Researcher: How does a small helical binder cover a greasy patch of helices while satisfying the polar groups around its rim? That is the problem posed by our target, a metallopeptidase domain-containing protein from a marine sediment metagenome.

The target sequence: MKTIKIGCIDYAVDIVALLEDDERNEIFGQVAYDESKIRILDRLAPQAKIATLWHEVIHAILIEAGFTGDHDEHMVSAIAHGISAVLKNNPKIEIDANNQ

The starting 82-residue minibinder: SLQLLIEDIEFFLKGLISYAKNKGIKLSSEKFAKIFSSDELEEELAELLREAMKEVKGKNYKERKKIMEKKTDKFIEKYFGQ

In silico complex, binder last:
């Protein structure tokens, strides 16, 4: 089980077979601040799991930063997409991070 | 490691938010979308992250945070300080 530290919280990253919102709709990912947990849907393809993880990490960062504006999915998606594009178009960044 | 990248992104985002608070600027979903969709900003953010990865070798969390805060301030001055 993988742990990601954001601010003062260590989030446990769980890959789960079933993940739903309060209305029983399937969702791809979830950050549960009150449980210190990030959940990712197991059936996602590997690249989709990675993209979903970044999406949830951005949620957690914004919570930790005390962001007082709207913390909505459009904002999180824009940030996560931008970061994903940077990393995809500049693979040396991840290579260098993995060599640390 | 992935953790190092996550920490750098955390420091960068916190820097943007702190800048906006200090200037009385409201950061909205539209503003974030514009920041993170610009080709020019994509190139500069990539350079910032590449430079940060070079400088963090052998450094602890507080040292890496300080490095990223300096790089974020320079990024902000270039693109938002006018």
């Amino acid at each position: 089980m993988k742990t990601i530290k954001i601010g003062c919280i260590d989030y446990a990253v769980d890959i789960v077979a079933l993940l739903e919102d309060d209305e029983r709709n399937e969702i791809f990912g979830q950050v549960a601040y009150d449980e210190s947990k990030i959940r990712i849907l197991d059936r996602l393809a590997p690249q989709a799991k990675i993209a979903t993880l970044w999406h949830e990490v951005i949620h957690a960062i914004l919570i930790e930063a005390g962001f007082t504006g709207d913390h909505d999915e459009h904002m999180v998606s824009a940030i996560a997409h931008g970061i994903s594009a940077v990393l995809k178009n500049n693979p040396k960044i991840e290579i260098d991070a993995n060599n640390q | 490691s992935l953790q190092l990248l996550i920490e750098d992104i955390e420091f960068f985002l916190k820097g943007l938010i702190s800048y906006a608070k200090n200037k009385g600027i409201k950061l909205s979903s539209e503003k974030f979308a514009k920041i993170f969709s610009s080709d020019e900003l994509e190139e500069e953010l990539a350079e910032l992250l590449r430079e940060a990865m070079k400088e963090v070798k052998g450094k602890n969390y507080k040292e890496r945070k300080k490095i990223m805060e300096k790089k974020t301030d320079k990024f902000i001055e270039k693109y938002f300080g006018q």

Modeller: All structures and outcomes here are computed, not measured. Each round edits the binder and compares it with the baseline, the best design so far.

Researcher: We begin with p.Phe36Ile, in helix 2. Phe36 rests on target Ile79 and Gly82. Does the variant hold on more tightly?

Modeller: Seemingly not; its predicted grip stays similar. Isoleucine keeps Ile79 but loses Gly82, so a smaller hydrophobe appears adequate. The baseline stands.

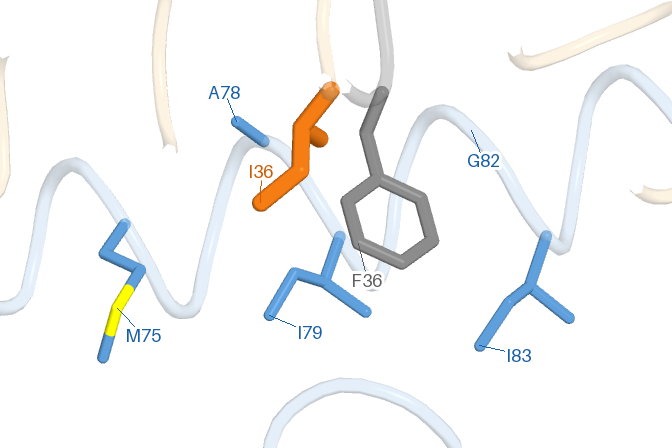
p.Phe36Ile near target Ile79 and Gly82, with the old side chain gray, the new one orange and target residues blue. Each close-up shows one of several predicted models, with close polar atoms joined by dashes; the text goes by what most predictions agree on, which may be fewer bonds.

Researcher: Next are p.Glu42Asp and p.Leu49Tyr, in helix 3. Glu42 touches target Val86 and hydrogen-bonds to Asn89; Leu49 touches Ile93. Would this variant beat the baseline?

Modeller: Probably not; it is predicted to fall far short. Tyr49 still meets Ile93, but the shorter Asp42 only grazes the target, and binder Met53 loses contacts. Either edit could be responsible.

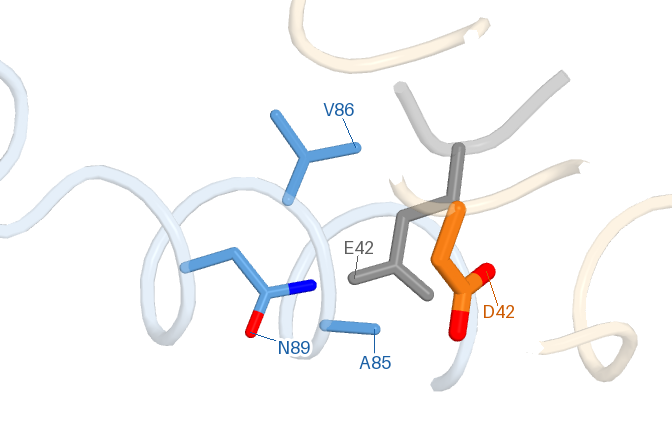
p.Glu42Asp beside target Ala85, Val86 and Asn89.

Researcher: In helix 1, Gln3 lies against Lys5 on a target strand and hydrogen-bonds to its backbone. Would p.Gln3Asp disrupt binding?

Modeller: Yes, modelled binding suffers. Aspartate keeps the hydrogen bond but loses the packing, which may need a longer side chain.

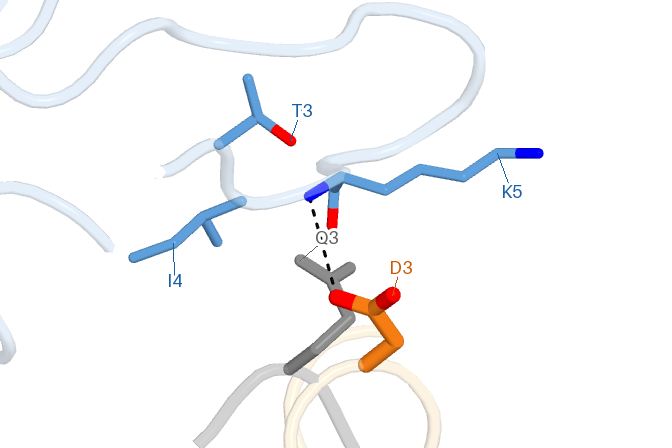
p.Gln3Asp beside target Thr3, Ile4 and Lys5.

Researcher: Now p.Glu42Ser alone, at the position meeting target Val86 and Asn89. Gain, loss or wash?

Modeller: A predicted wash, so the baseline stays. Serine merely brushes Val86 and loses the Asn89 bond, suggesting that glutamate's contacts are dispensable.

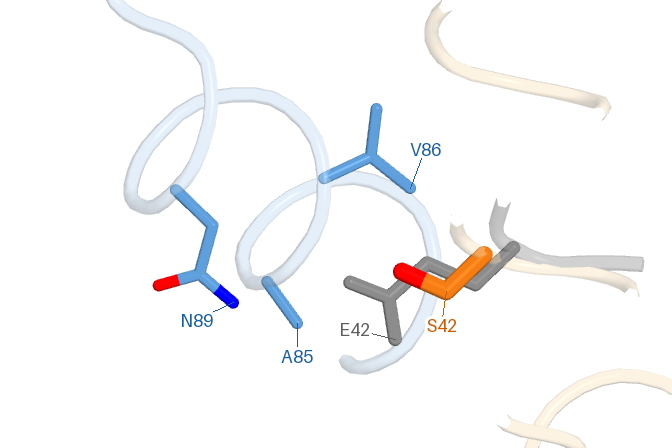
p.Glu42Ser beside target Ala85, Val86 and Asn89.

Researcher: In helix 3, Ala46 touches target Asn90 and Val56 grazes Gln100. Could p.Ala46Met with p.Val56Ala weaken the interaction?

Modeller: Yes, it is expected to. Met46 adds contact with Ile93, but Ala56 has no steady partner and binder Leu45 loses target Val86. The added bulk may disturb the helix's seating, though the edits aren't separated.

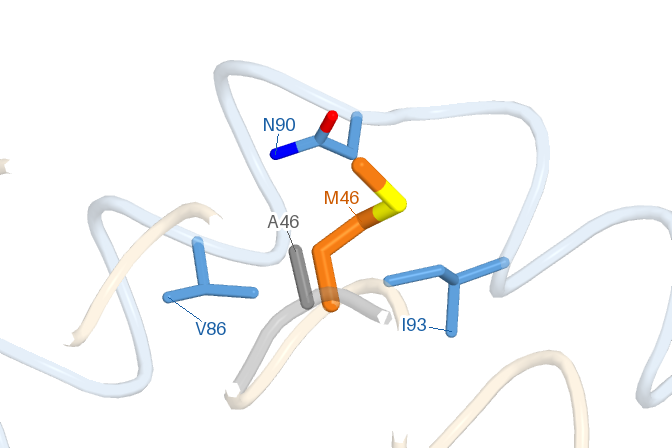
p.Ala46Met near target Val86, Asn90 and Ile93.

Researcher: Asn22, in helix 1, has no steady target contact. Is p.Asn22Glu affinity-enhancing, reducing or neutral?

Modeller: Affinity-enhancing in the prediction, and it becomes the baseline. Glu22 has no steady partner either, so its contacts don't explain the gain. Glutamate suits helices better than asparagine, which might help.

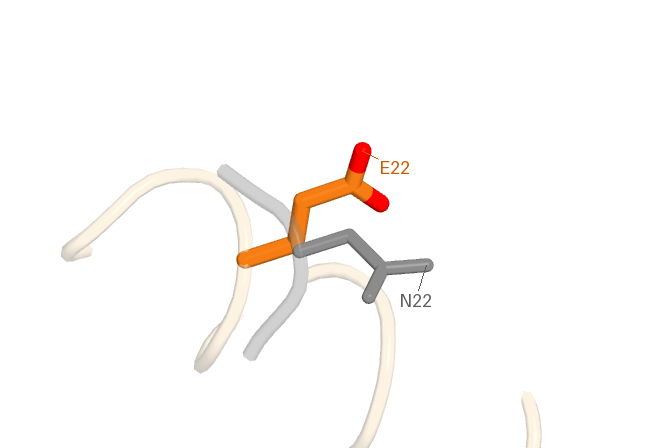
p.Asn22Glu, with no target residue close enough to draw.

Researcher: Take p.Phe32Tyr with p.Phe36Tyr, in helix 2. Both phenylalanines touch target Ile79, with Phe32 also on Met75 and Phe36 on Gly82. Is the hold tighter?

Modeller: Seemingly not; the predicted grip loosens greatly. The binder shifts, Tyr32 keeps only Met75, and Tyr36 has no steady contact. Hydroxyls may be costly to bury here without hydrogen-bond partners.

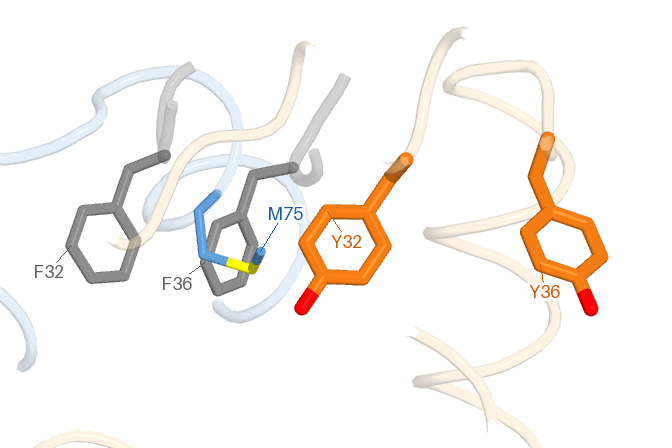
p.Phe32Tyr and p.Phe36Tyr with target Met75, the old binder laid onto the new pose.

Researcher: Leu5, in helix 1, contacts target Trp54, Leu87 and Ile93, while Glu42 meets Val86 and Asn89. Would p.Leu5Glu with p.Glu42Asp outbind the baseline?

Modeller: Probably not; it is computed to be far weaker. The pose moves, Glu5 retains only Trp54, and Asp42 comes away. A charge among hydrophobes is a plausible cause, but Asp42 may contribute.

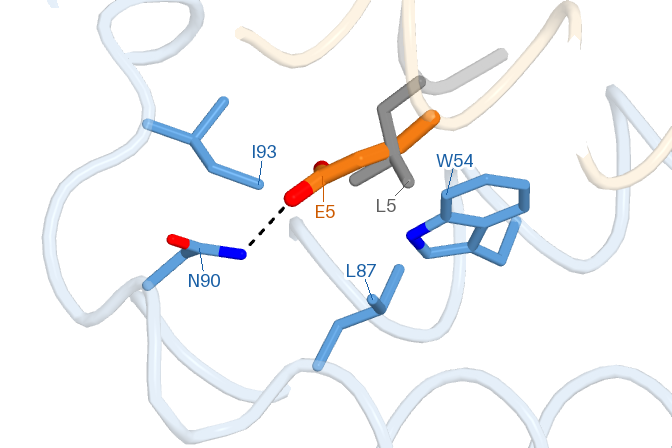
p.Leu5Glu near target Trp54, Leu87, Asn90 and Ile93.

Researcher: Leu27, in the loop after helix 1, leans on target Phe67. Would p.Leu27Asn disrupt binding?

Modeller: No, predicted binding looks undisturbed, and the baseline is unchanged. Asparagine lets go of Phe67, so that contact seems to contribute little.

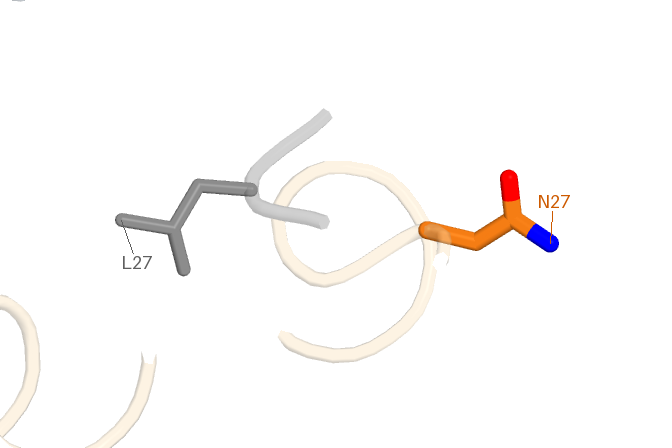
p.Leu27Asn, the old binder laid onto the new pose, with no target residue close enough to draw.

Researcher: Neither Asp8 in helix 1 nor Leu41 in helix 3 steadily touches the target. Are p.Asp8Leu and p.Leu41Ala together a gain, loss or wash?

Modeller: A predicted gain, and both are carried forward. Neither new residue makes steady contact, although binder Arg50 now packs against target Ile93. The benefit may be indirect, and neither edit can claim it alone.

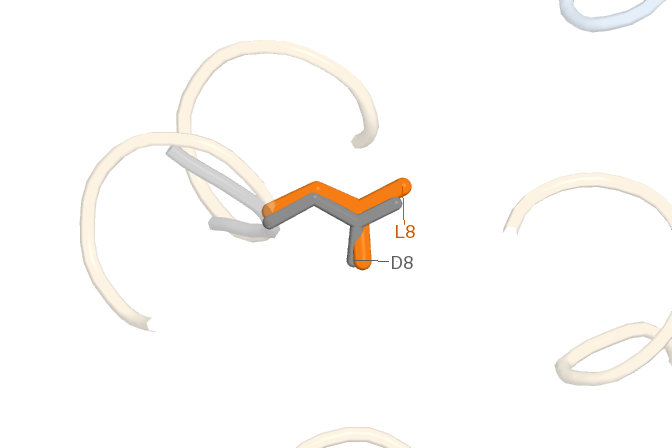
p.Asp8Leu, with no target residue close enough to draw.

Researcher: At the binder's tip, Ser1 shares a backbone hydrogen bond with target Ala97; Ile17, in helix 1, touches Phe67. Could p.Ser1Asp with p.Ile17Ala weaken the interaction?

Modeller: Yes, the prediction is weaker. Asp1 loses the bond, while Ala17 still reaches Phe67 with less hydrophobic surface to offer. Either change could account for it.

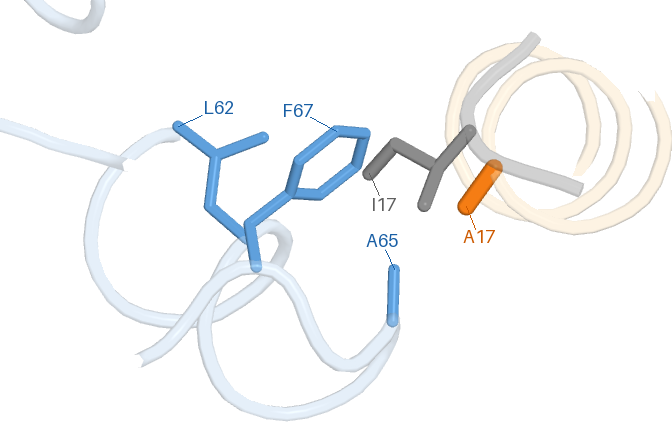
p.Ile17Ala near target Leu62, Ala65 and Phe67.

Researcher: Back to Gln3, which packs against target Lys5 and bonds to its backbone. How would you categorise p.Gln3Met?

Modeller: Affinity-reducing, as modelled. Methionine settles on target Ile4 and cannot make that bond. A new salt bridge between binder Lys54 and target Asp96 apparently doesn't compensate. Considering the aspartate too, this position seems to need both reach and a polar tip.

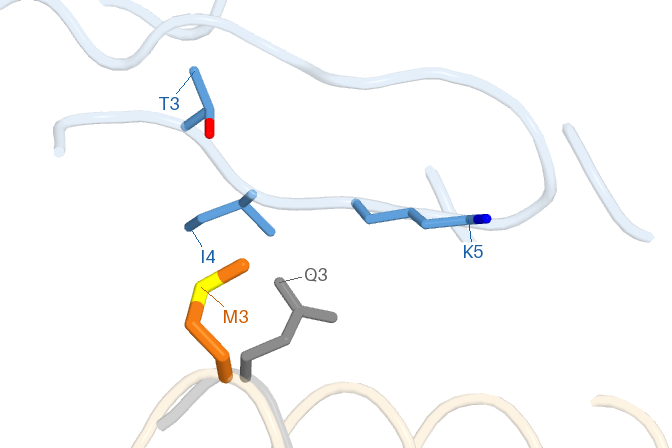
p.Gln3Met beside target Thr3, Ile4 and Lys5.

Researcher: Ser29, in helix 2, sits against target His74 and Met75. Does p.Ser29Ala tighten the hold?

Modeller: Seemingly not; the computed grip is similar, so serine stays. Alanine keeps both contacts, suggesting that the hydroxyl adds little in this baseline.

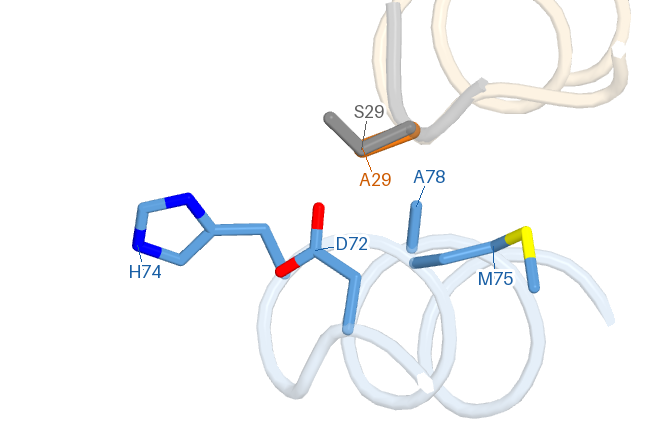
p.Ser29Ala near target Asp72, His74, Met75 and Ala78.

Researcher: Ile9, in helix 1, contacts target Trp54 and Ile83. Would p.Ile9Tyr beat the baseline?

Modeller: Most likely, yes; it is predicted to bind better and becomes the baseline. Tyrosine keeps both contacts, adds Ile58 and Ile79, and hydrogen-bonds to the backbone of Ile79 and Ile83. The ring probably fills spare room while its hydroxyl finds partners. Binder Ser29 also gains hydrogen bonds to target Asp72 and the Met75 backbone.

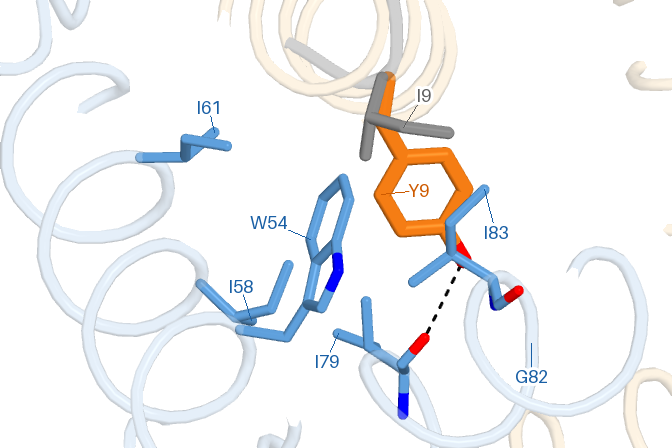
p.Ile9Tyr among target Trp54, Ile58, Ile61, Ile79, Gly82 and Ile83.

Researcher: Phe32 covers target Met75 and Ile79. Glu42 now touches Ala85, Val86 and Asn89, bonding to the last. Would p.Phe32Ile with p.Glu42Phe disrupt binding?

Modeller: Yes, severely in the prediction. Ile32 keeps both partners, while Phe42 moves onto Gly82 and Ala85, and binder Phe36 loses Gly82. The new ring may displace Phe36, or Ile32 may fill its space less well.

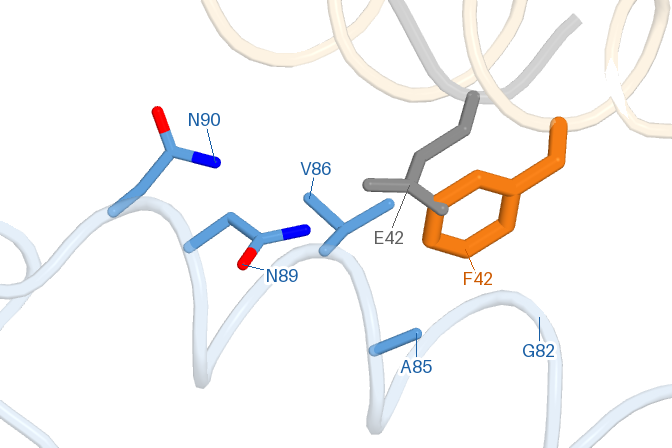
p.Glu42Phe near target Gly82, Ala85, Val86, Asn89 and Asn90.

Researcher: Consider p.Gln3Asp on this baseline, where Gln3 still packs against target Lys5 and bonds to its backbone. Gain, loss or wash?

Modeller: A predicted loss. This time aspartate only skims the strand, with no hydrogen bond, again suggesting that it is too short.

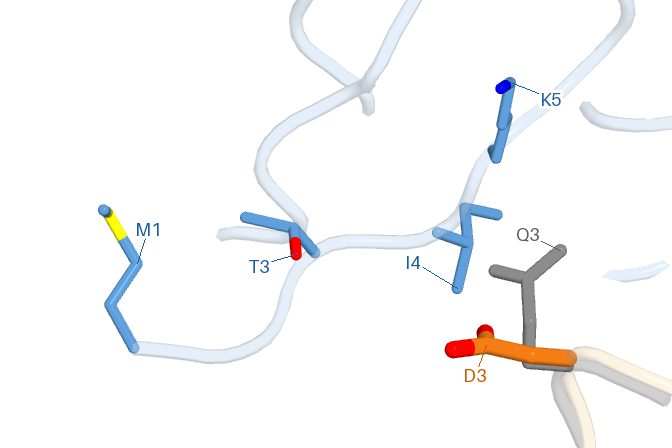
p.Gln3Asp near target Met1, Thr3, Ile4 and Lys5.

Researcher: Glu10, in helix 1, touches target Ile6 and Ile61, bonds to the Gly7 backbone and lies near the like-charged Glu64. Phe36 rests on Ile79 and Gly82. Could p.Glu10Met with p.Phe36Met weaken the interaction?

Modeller: Yes, it is expected to be far weaker. The binder shifts, and Met36 only brushes Ala78. Met10 touches target Ile6, Gly7, Glu64 and Ala65 but loses the bond. Removing the repulsion apparently cannot offset these losses, whichever matters more.

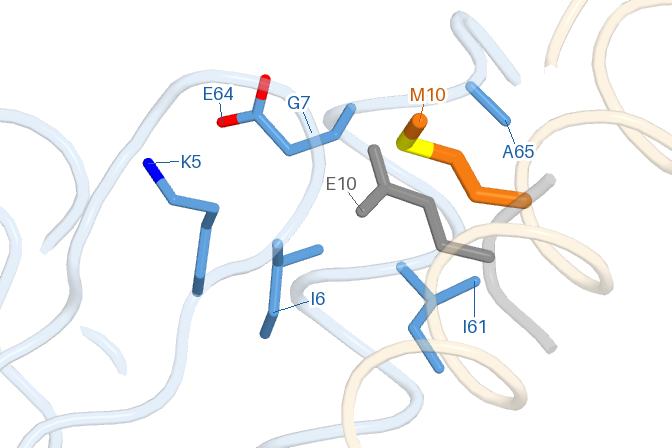
p.Glu10Met near target Lys5, Ile6, Gly7, Ile61, Glu64 and Ala65.

Researcher: Leu27 touches target Phe67, and Glu42 meets Ala85, Val86 and Asn89. How would you categorise p.Leu27Phe with p.Glu42Thr?

Modeller: Strongly affinity-reducing, by prediction. Phe27 leaves Phe67 and grazes Met75, while Thr42 makes only glancing contacts. Both positions tolerated other replacements earlier, so lost contacts explain this poorly. A bulky ring in the loop or a β-branched residue in the helix might strain the binder.

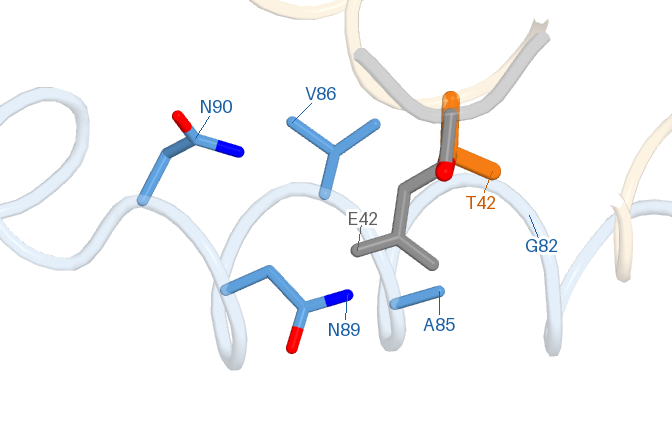
p.Glu42Thr near target Gly82, Ala85, Val86, Asn89 and Asn90.

Researcher: Which design comes out best overall?

Modeller: The one carrying p.Asp8Leu, p.Ile9Tyr, p.Asn22Glu and p.Leu41Ala. It is predicted to bind far better than the start, with a confidently modelled interface.

Its sequence: SLQLLIELYEFFLKGLISYAKEKGIKLSSEKFAKIFSSDEAEEELAELLREAMKEVKGKNYKERKKIMEKKTDKFIEKYFGQ

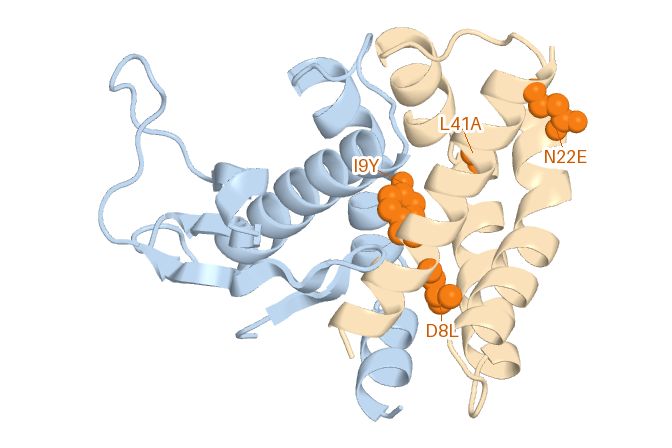
The whole final complex, with the target pale blue, the binder pale orange and side chains that differ from the start as orange spheres.

Researcher: So what does this target want from a binder?

Modeller: The predictions favor a hydrophobic face with well-placed hydrogen bonds. Binder Leu5, Ile6, Tyr9 and Leu13 cover the patch around target Trp54, Ile61, Ile79 and Ile83, and position 9 prefers tyrosine, whose hydroxyl reaches backbone. Binder Phe32 and Phe36 extend the cover over target Met75, Ile79 and Gly82, with isoleucine tolerated at 36. Along the target strand, glutamine is favored at position 3, and Glu10 supplies another backbone bond, though its contribution is never isolated.

Binder position 27 accepts asparagine, 29 alanine and 42 serine, at least in the baselines where they are tried. Positions away from the target deserve attention too, given the predicted gains from Glu22 and from Leu8 with Ala41.

The predictions argue against aspartate or methionine at position 3. On evidence from paired edits only, they also discourage a charge at 5, tyrosines at both 32 and 36, methionines at both 10 and 36, and aspartate, phenylalanine or threonine at 42.